Biochemist: Which surface of the target, a phosphoesterase from Bacillota, does this minibinder cover?

Structural biologist: Its two helices lie over a target helix and nearby loops, while a short binder strand pairs with a target strand. Everything we say about structures and binding comes from computed predictions, not measurements.

Biochemist: The target sequence, possibly a single domain, is: MKILIVSDTHRKNENYMKVLQKTGRLDLVIHLGDIEGSEYTIQEAAGCPVEMVAGNNDFFSNLPSEKTLQIGKYCVMITHGHHYYINMGSEMLKQEAIVQGADIVMYGHTHKPVIDISSQITAINPGSLSYPRQENRKPSYIIMELDAHGEAKFELNYID

The starting binder, our first parent, is: QARLFSLSLGSEAARKLREQLRKENKPIYLAMKKLMEALQKEKDKLSGSGGSSSEASKAIEALQKAIMALFKAMMESSSERSQ

Here is the predicted structure of the unmutated complex.
Amino acid sequence: MKILIVSDTHRKNENYMKVLQKTGRLDLVIHLGDIEGSEYTIQEAAGCPVEMVAGNNDFFSNLPSEKTLQIGKYCVMITHGHHYYINMGSEMLKQEAIVQGADIVMYGHTHKPVIDISSQITAINPGSLSYPRQENRKPSYIIMELDAHGEAKFELNYID
Amino acid sequence: QARLFSLSLGSEAARKLREQLRKENKPIYLAMKKLMEALQKEKDKLSGSGGSSSEASKAIEALQKAIMALFKAMMESSSERSQ
């Protein structure tokens, strides 16, 4: 099982298209918000199921603000993060995920990639494909794969 | 350049720990969440009322940051007990 995790494309989808071509076959795409009306473009290009949540700039979308997914043996909470004050820190979001019984929480909003593995909760942010804010300023995304034993592996990728 | 993280998440012990933390932390978390939401509603009223007070808005932000620091302390305390 191969999953593409992206966020904060802000209607600028050129890098999303490049990533889809590079990754080949995908079982799922997860988009963590700030899609800004490009939902159809993102869904059509993927060629597989797409899970989307609304970001702070998705005012008129019908997208949910958060979802819980079952990915293999993992309970995964996905949200954009703005309702949990993620710019002040991730700790409130991590506690919400723990209270919901999640193994993994995925968020966006900060435009900075994170892979934070912990026995308490694993927190993942793919960063932004359009407007990166981390020091290297490279657009980023995450590939999640389940191995033959059903264990999750995460790969952080950049676009040059 | 891509950075590869080969990570293994799953042990039964880790899931059992998360279930225990959920039970222990839930009442305190829910109270702190209500406080954070109440502060945000008051902050939104200041922005939308047309009579702005930057001192009140700054005070609300300071309280929200203090609540976030309490969430961080709760995470650190739980981690110490789980070792």

Each candidate is compared with the parent, the best design so far. Edited residues are always the binder's, and their partners the target's.

Take Arg18 to Glu, Arg22 to Glu and Lys72 to Asn. Arg18 forms a salt bridge with Asp103 and contacts Ser119 and Gln120, Arg22 lies against Ile98 and Val99, and Lys72 touches Glu91. What happens?

Structural biologist: Computed binding drops sharply, and no reliable complex emerges. Glu18 may be repelled by the target's Asp103, though any of the edits could contribute.

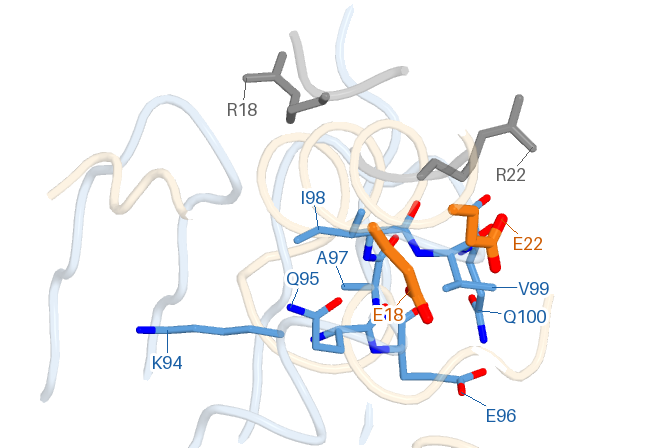
Arg18 to Glu and Arg22 to Glu, overlaid on the parent's pose near target Ile98 and Val99, with old side chains gray, new ones orange and target residues blue. These views use one predicted model apiece and draw its polar contacts as dashes; the text goes by what most predictions agree on, which may be fewer bonds.

Biochemist: What about Arg3 to Tyr, Leu17 to Phe and Asn25 to Lys? Arg3 pairs its backbone with Leu156, Leu17 touches Ser119, and Asn25 hydrogen-bonds to Gln95.

Structural biologist: The prediction is about level, so the parent stays. Tyr3 keeps the pairing and adds Tyr158, Lys25 bonds to Gln95 and Gln120, and Phe17 has no lasting partner. Gains and losses may cancel.

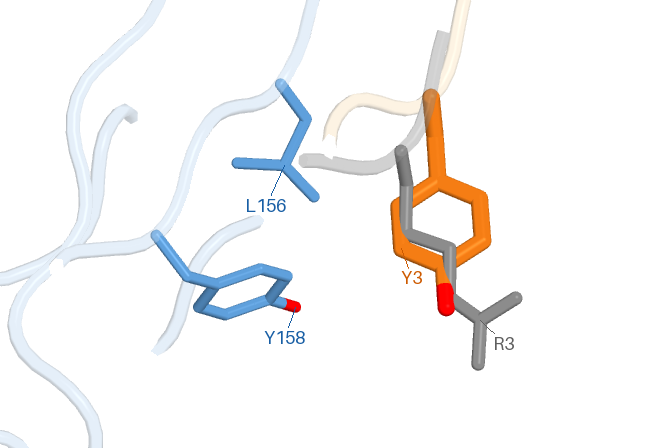
Arg3 to Tyr, beside target Leu156 and Tyr158.

Biochemist: Met36, in the first helix, rests on Tyr85 and Met92. How does Met36 to Phe fare alone?

Structural biologist: It is far less likely to bind, by the model, which cannot place it with confidence. A rigid ring may fit poorly among this parent's side chains, but there are no contacts to confirm that.

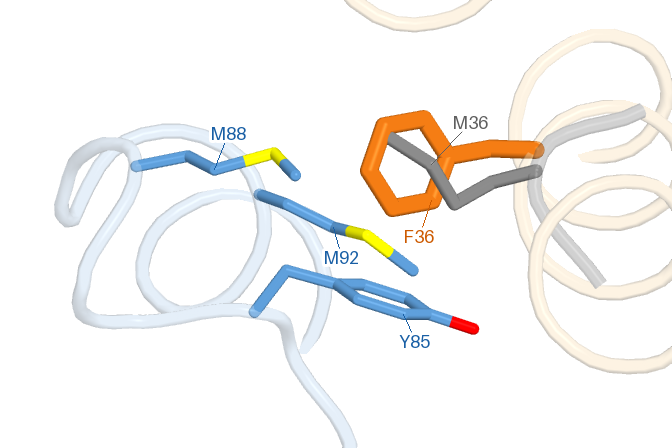
Met36 to Phe, overlaid on the parent's pose by target Tyr85, Met88 and Met92.

Biochemist: Consider Arg3 to Val, Lys26 to Val and Lys33 to Glu. Arg3 pairs with Leu156, Lys26 touches Val99, and Lys33 lies on Met92 while forming a salt bridge with Glu96.

Structural biologist: That comes out far behind in the prediction, without a dependable pose. Putting an acid opposite the target's Glu96 is a plausible cause, though it isn't tested alone.

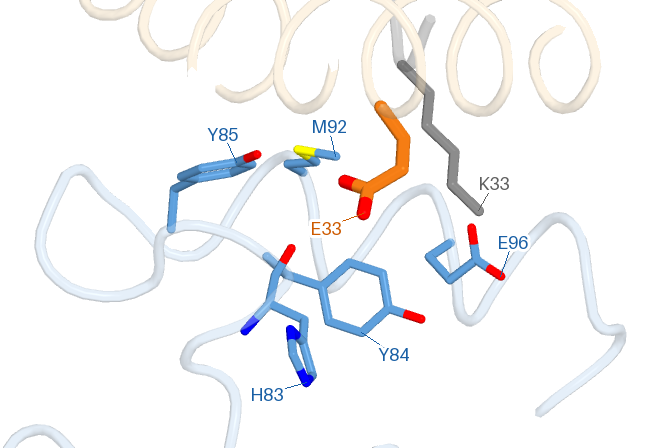
Lys33 to Glu, overlaid on the parent's pose near target Met92 and Glu96.

Biochemist: And Ser8 to Glu, Leu9 to Trp and Leu17 to Gln? In the loop after the strand, Ser8 grazes Glu151 and Leu9 contacts Tyr74, Ile104 and Thr122. Leu17 touches Ser119.

Structural biologist: Computed binding hardly moves. Trp9 lies against Lys73, Tyr74 and Asp103, Glu8 still grazes Glu151, and Gln17 loses its partner. The binder's Leu7 picks up Tyr74, Ile104 and Ala152, perhaps compensating.

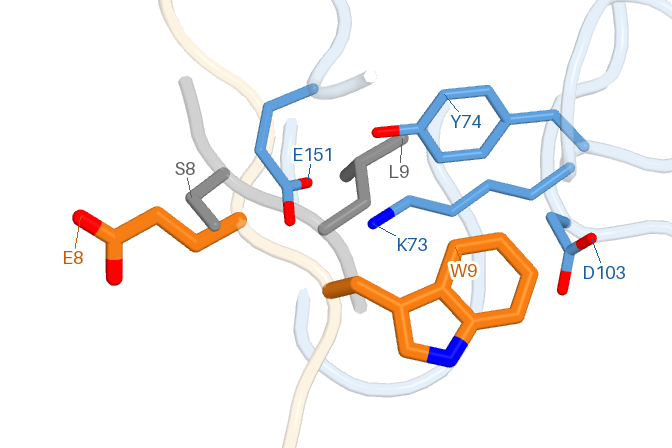
Leu9 to Trp and Ser8 to Glu near target Lys73, Tyr74, Asp103 and Glu151, with the parent overlaid on the new pose.

Biochemist: Now Ala2 to Val, Gln64 to Asn and Phe71 to Val. Ala2 brushes Leu156 and Asn157. In the second helix, Gln64 touches Met88, and Phe71 covers Glu91, Met92 and Gln95.

Structural biologist: It scores far below the parent. Val71 reaches only Glu91, Asn64 scarcely meets Met88, and Val2 stays marginal. The shorter side chains probably leave the target's methionines poorly covered, and valine also suits helices badly.

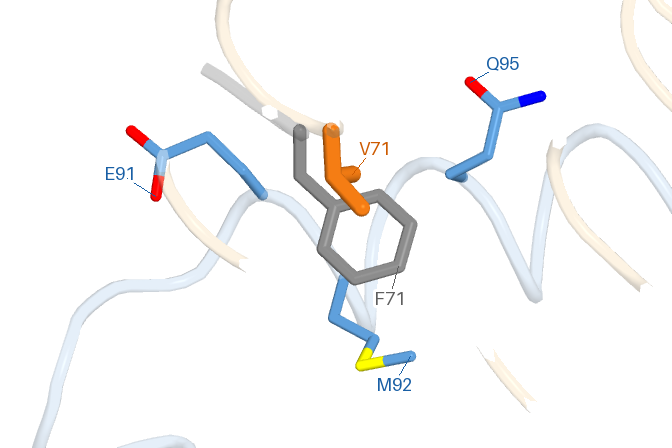
Phe71 to Val, facing target Glu91, Met92 and Gln95.

Biochemist: What of Phe5 to Tyr, Tyr29 to Phe and Glu37 to Asp? Phe5 sits on Ile115 and pairs with Phe154's backbone. Tyr29 spans Gln95, Glu96 and Val99, hydrogen-bonding to Glu96, and Glu37 skims Tyr85.

Structural biologist: Computed binding goes down. Tyr5 loses its packing and pairing, and both Phe29 and the binder's Lys33 lose their bonds to Glu96, although Asp37 bonds to Tyr85. I suspect the loosened strand, with a hydroxyl added at a hydrophobic spot, but the edits aren't separated.

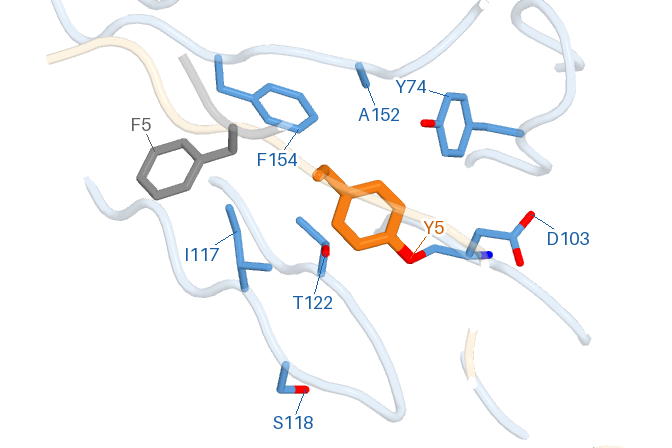
Phe5 to Tyr near target Ile117, Ala152 and Phe154, with the parent overlaid on the new pose.

Biochemist: Suppose we take Ser8 to Tyr, Lys26 to Gln and Lys72 to Arg. The old residues graze Glu151, touch Val99 and touch Glu91, respectively.

Structural biologist: The candidate falls behind in the prediction. Arg72 gains a salt bridge with Glu91, but Gln26 nearly leaves Val99 and Tyr8 finds no stable partner. Losing lysine's long hydrocarbon stem against Val99 may outweigh the new charge pair.

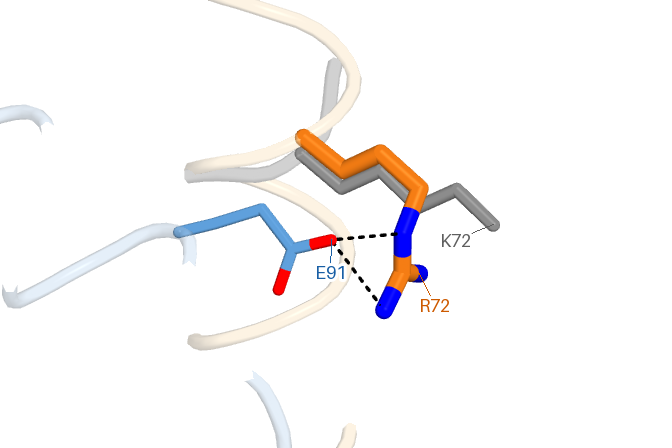
Lys72 to Arg, beside target Glu91.

Biochemist: How about Leu9 to Arg alone, where the leucine contacts Tyr74, Ile104 and Thr122?

Structural biologist: It scores about even with the parent. Arg9 only brushes Tyr74, while the binder's Leu7 gains Ile104. This loop position apparently needn't be hydrophobic.

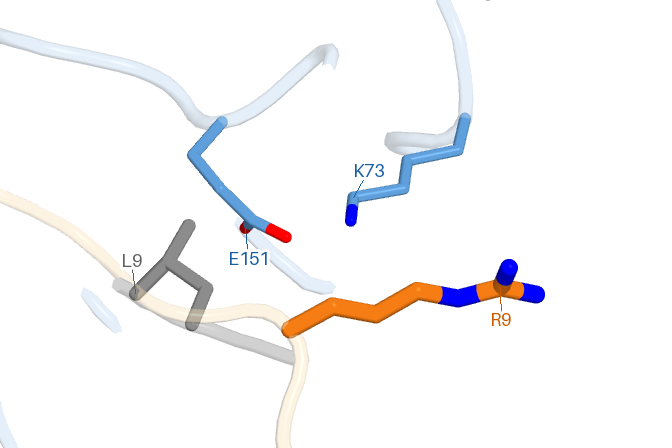
Leu9 to Arg near target Lys73 and Glu151, with the parent overlaid on the new pose.

Biochemist: And Arg18 to Lys? The arginine has its salt bridge to Asp103, touches Gln120 and bonds to Ser119's backbone.

Structural biologist: Computed binding goes up, and this becomes the parent. Lys18 gives up the salt bridge, lying against Gln120 and bonding to its backbone. The binder's Leu7 gains Ile104 and Tyr74, including a hydrogen bond. The compact amine may suit this target loop better, since similar Leu7 gains bring no advantage in the Tyr3 candidate.

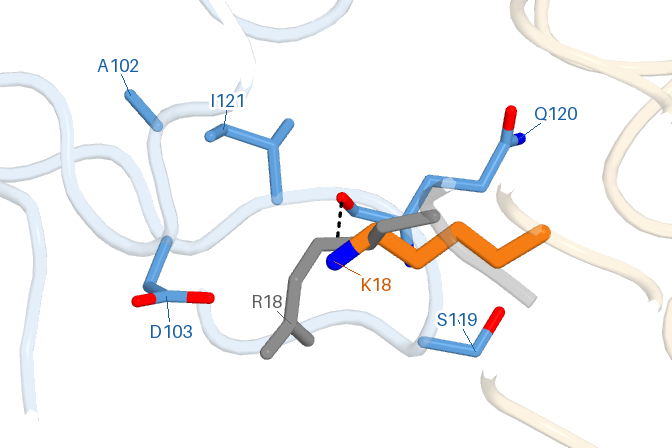
Arg18 to Lys, near target Asp103, Ser119 and Gln120.

Biochemist: On that parent, what does Met68 to Phe do? The methionine nestles among Met88, Gly89, Glu91 and Met92.

Structural biologist: The model makes it less likely to bind. Phe68 keeps those partners and adds Tyr85, but the binder's Gln64, Met74 and Met75 lose Met88, Gln95 and Lys94, respectively. The ring may nudge the second helix out of place.

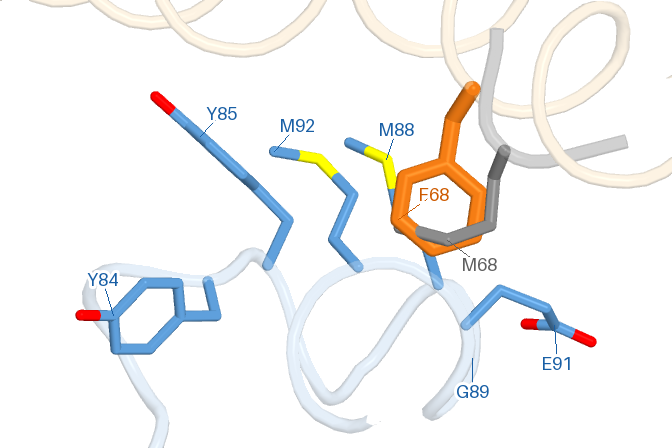
Met68 to Phe, among target Tyr85, Met88, Gly89, Glu91 and Met92.

Biochemist: Then Leu9 to Lys, Tyr29 to His and Met75 to Gln? Leu9 now touches Lys73, Tyr74 and Asp103, and Tyr29 bonds to Glu96. Met75 covers Lys94, Gln95 and Ile98, with its backbone bonded to Gln120.

Structural biologist: This one scores below the parent. Lys9 gains a salt bridge with Asp103 and His29 preserves the tyrosine's contacts, but Gln75 keeps only the backbone bond. Lost methionine packing seems the likeliest cost.

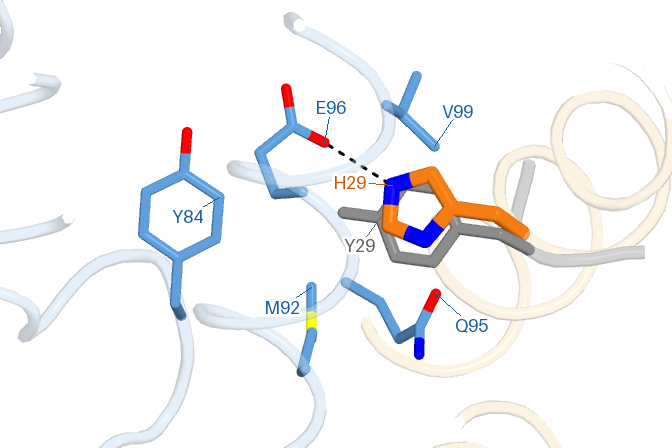
Tyr29 to His, near target Gln95, Glu96 and Val99.

Biochemist: What about Lys23 to Glu, Phe71 to Leu and Ser82 to Leu? Lys23 has no regular partner, Phe71 covers Glu91, Met92 and Gln95, and Ser82 skims Ser119.

Structural biologist: It comes out ahead in the prediction, and all three edits join Lys18 in the parent. Leu71 holds Glu91 and Met92, Leu82 settles against Ser119 and Gln120, and Glu23 stays off the interface. The binder's Tyr29 gains Met92, and its Ser79 bonds to Gln120. Leucine may let the helices seat better while reaching further than valine, but no edit can take sole credit.

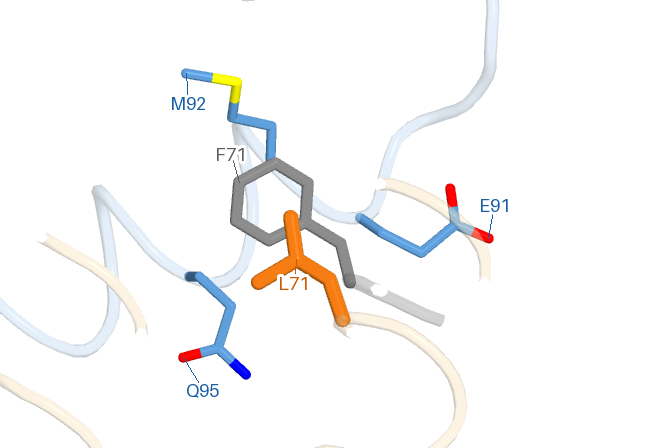
Phe71 to Leu, facing target Glu91, Met92 and Gln95.

Biochemist: Take Tyr29 to Gln, Met68 to Phe and Met75 to Leu. Tyr29 now spans Met92, Gln95, Glu96 and Val99, Met68 touches Met88 and Met92, and Met75 touches Lys94 and Gln95.

Structural biologist: Computed binding falls steeply, with no trustworthy pose. Phe68 is already unfavorable alone in the previous parent, and removing the ring at 29 and reshaping 75 may further disturb packing on the target helix.

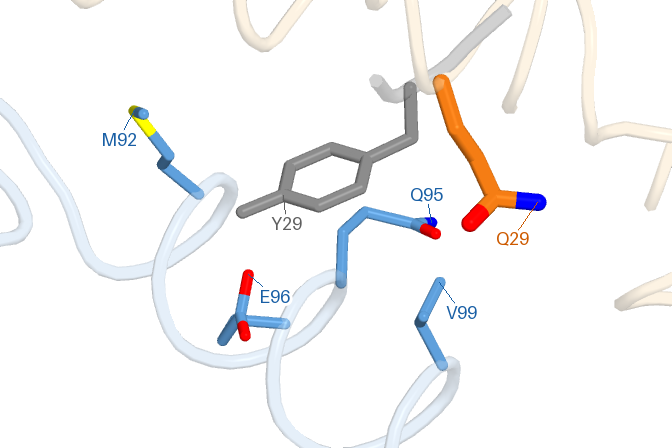
Tyr29 to Gln, overlaid on the parent's pose by target Met92, Gln95, Glu96 and Val99.

Biochemist: And Tyr29 to Phe, Met36 to Phe and Ser79 to Asn? Tyr29 bonds to Glu96, Met36 rests on Tyr85 and Met92, and Ser79 bonds to Gln120.

Structural biologist: The prediction is essentially unchanged. Phe29 keeps its packing without the hydrogen bond, Asn79 also bonds to Gln120's backbone, and Phe36 adds Met88. So Phe36 is tolerated here, unlike in the starting binder. Perhaps the smaller Leu71 leaves it room near the target's Met92.

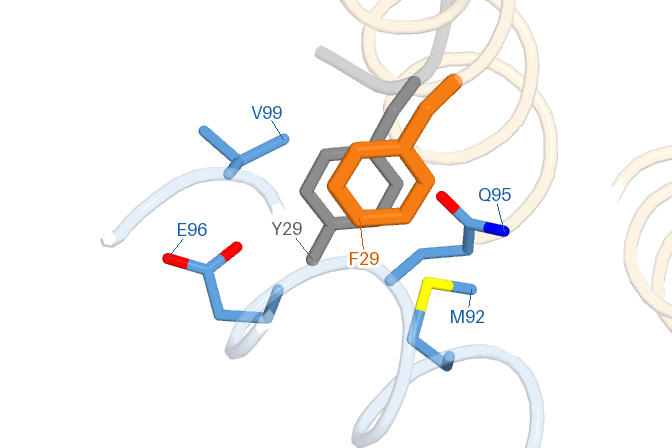
Tyr29 to Phe, against target Met92, Gln95, Glu96 and Val99.

Biochemist: What about Met36 to Phe with Glu37 to Gln and Gln40 to His? Met36 and Gln40 both rest on Tyr85, which Glu37 only skims.

Structural biologist: By the model, it is about as likely to bind as the parent. All three new residues contact Tyr85, and Phe36 also meets Met88 and Met92. This patch seems accommodating in the present parent, without rewarding extra contact.

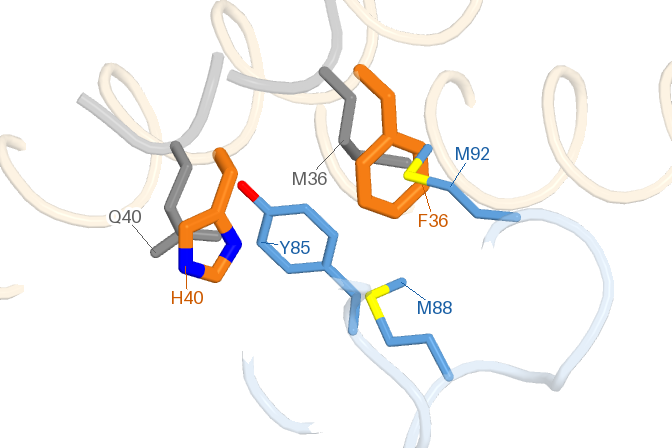
Met36 to Phe and Gln40 to His, by target Tyr85, Met88 and Met92.

Biochemist: And Arg3 to Pro, where the arginine's backbone pairs with Leu156?

Structural biologist: Computed binding holds steady, and the parent stays. Proline, which has no backbone amide hydrogen, loses the pairing and only brushes Phe154, Glu155 and Leu156. That outer bond appears dispensable.

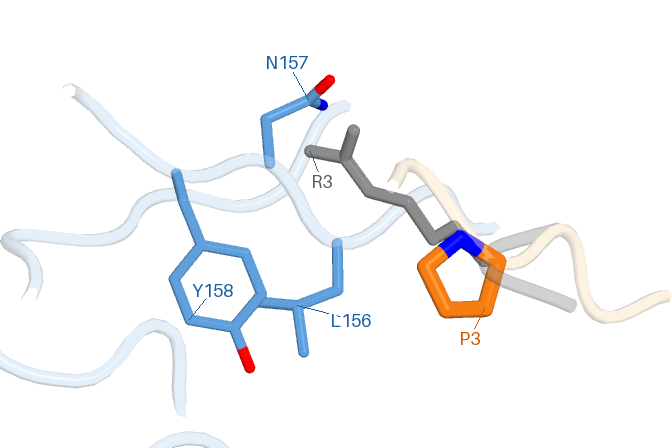
Arg3 to Pro, near target Leu156, Asn157 and Tyr158.

Biochemist: Which design is best overall?

Structural biologist: The one carrying Arg18 to Lys, Lys23 to Glu, Phe71 to Leu and Ser82 to Leu. It comes out far ahead of the start in the prediction, with a confidently modelled interface. Its sequence is: QARLFSLSLGSEAARKLKEQLREENKPIYLAMKKLMEALQKEKDKLSGSGGSSSEASKAIEALQKAIMALLKAMMESSSERLQ

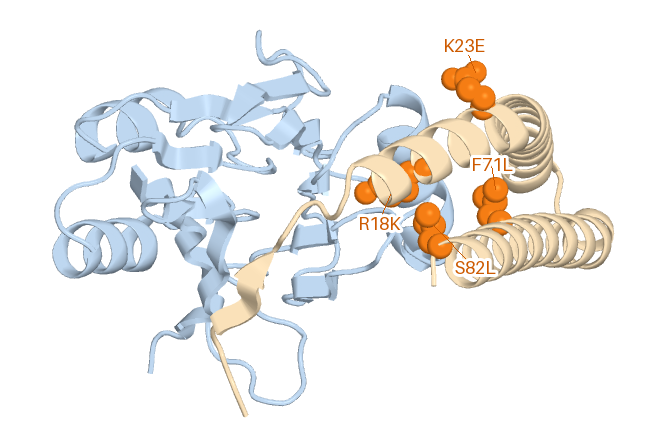
The final complex, with the target pale blue, the binder pale orange and side chains that differ from the start as orange spheres.

Biochemist: So what does this target want from a binder?

Structural biologist: The predictions favor close, largely hydrophobic packing on the target helix: a ring at binder position 29, flexible methionines at 68 and 75, and leucine at 71. Position 36 takes methionine, or phenylalanine in some backgrounds. They also favor keeping Lys26 against Val99 and Lys33 opposite Glu96.

At the target's Ser119 and Gln120, they favor lysine at 18, which ends up bonded to Ser119's backbone, along with a hydrogen-bonding side chain at 79 and leucine at 82. Phe5 and Leu7 anchor the binder's strand against Ile115, Ile117 and Phe154, while positions 3, 9 and 17 look permissive.

The clearest thing to avoid is phenylalanine at 68. Acids at 18 or 33, tyrosine at 5, valine at 71 and glutamine at 75 are also suspect, though each appears only alongside other edits. An added salt bridge does not appear to make up for lost packing.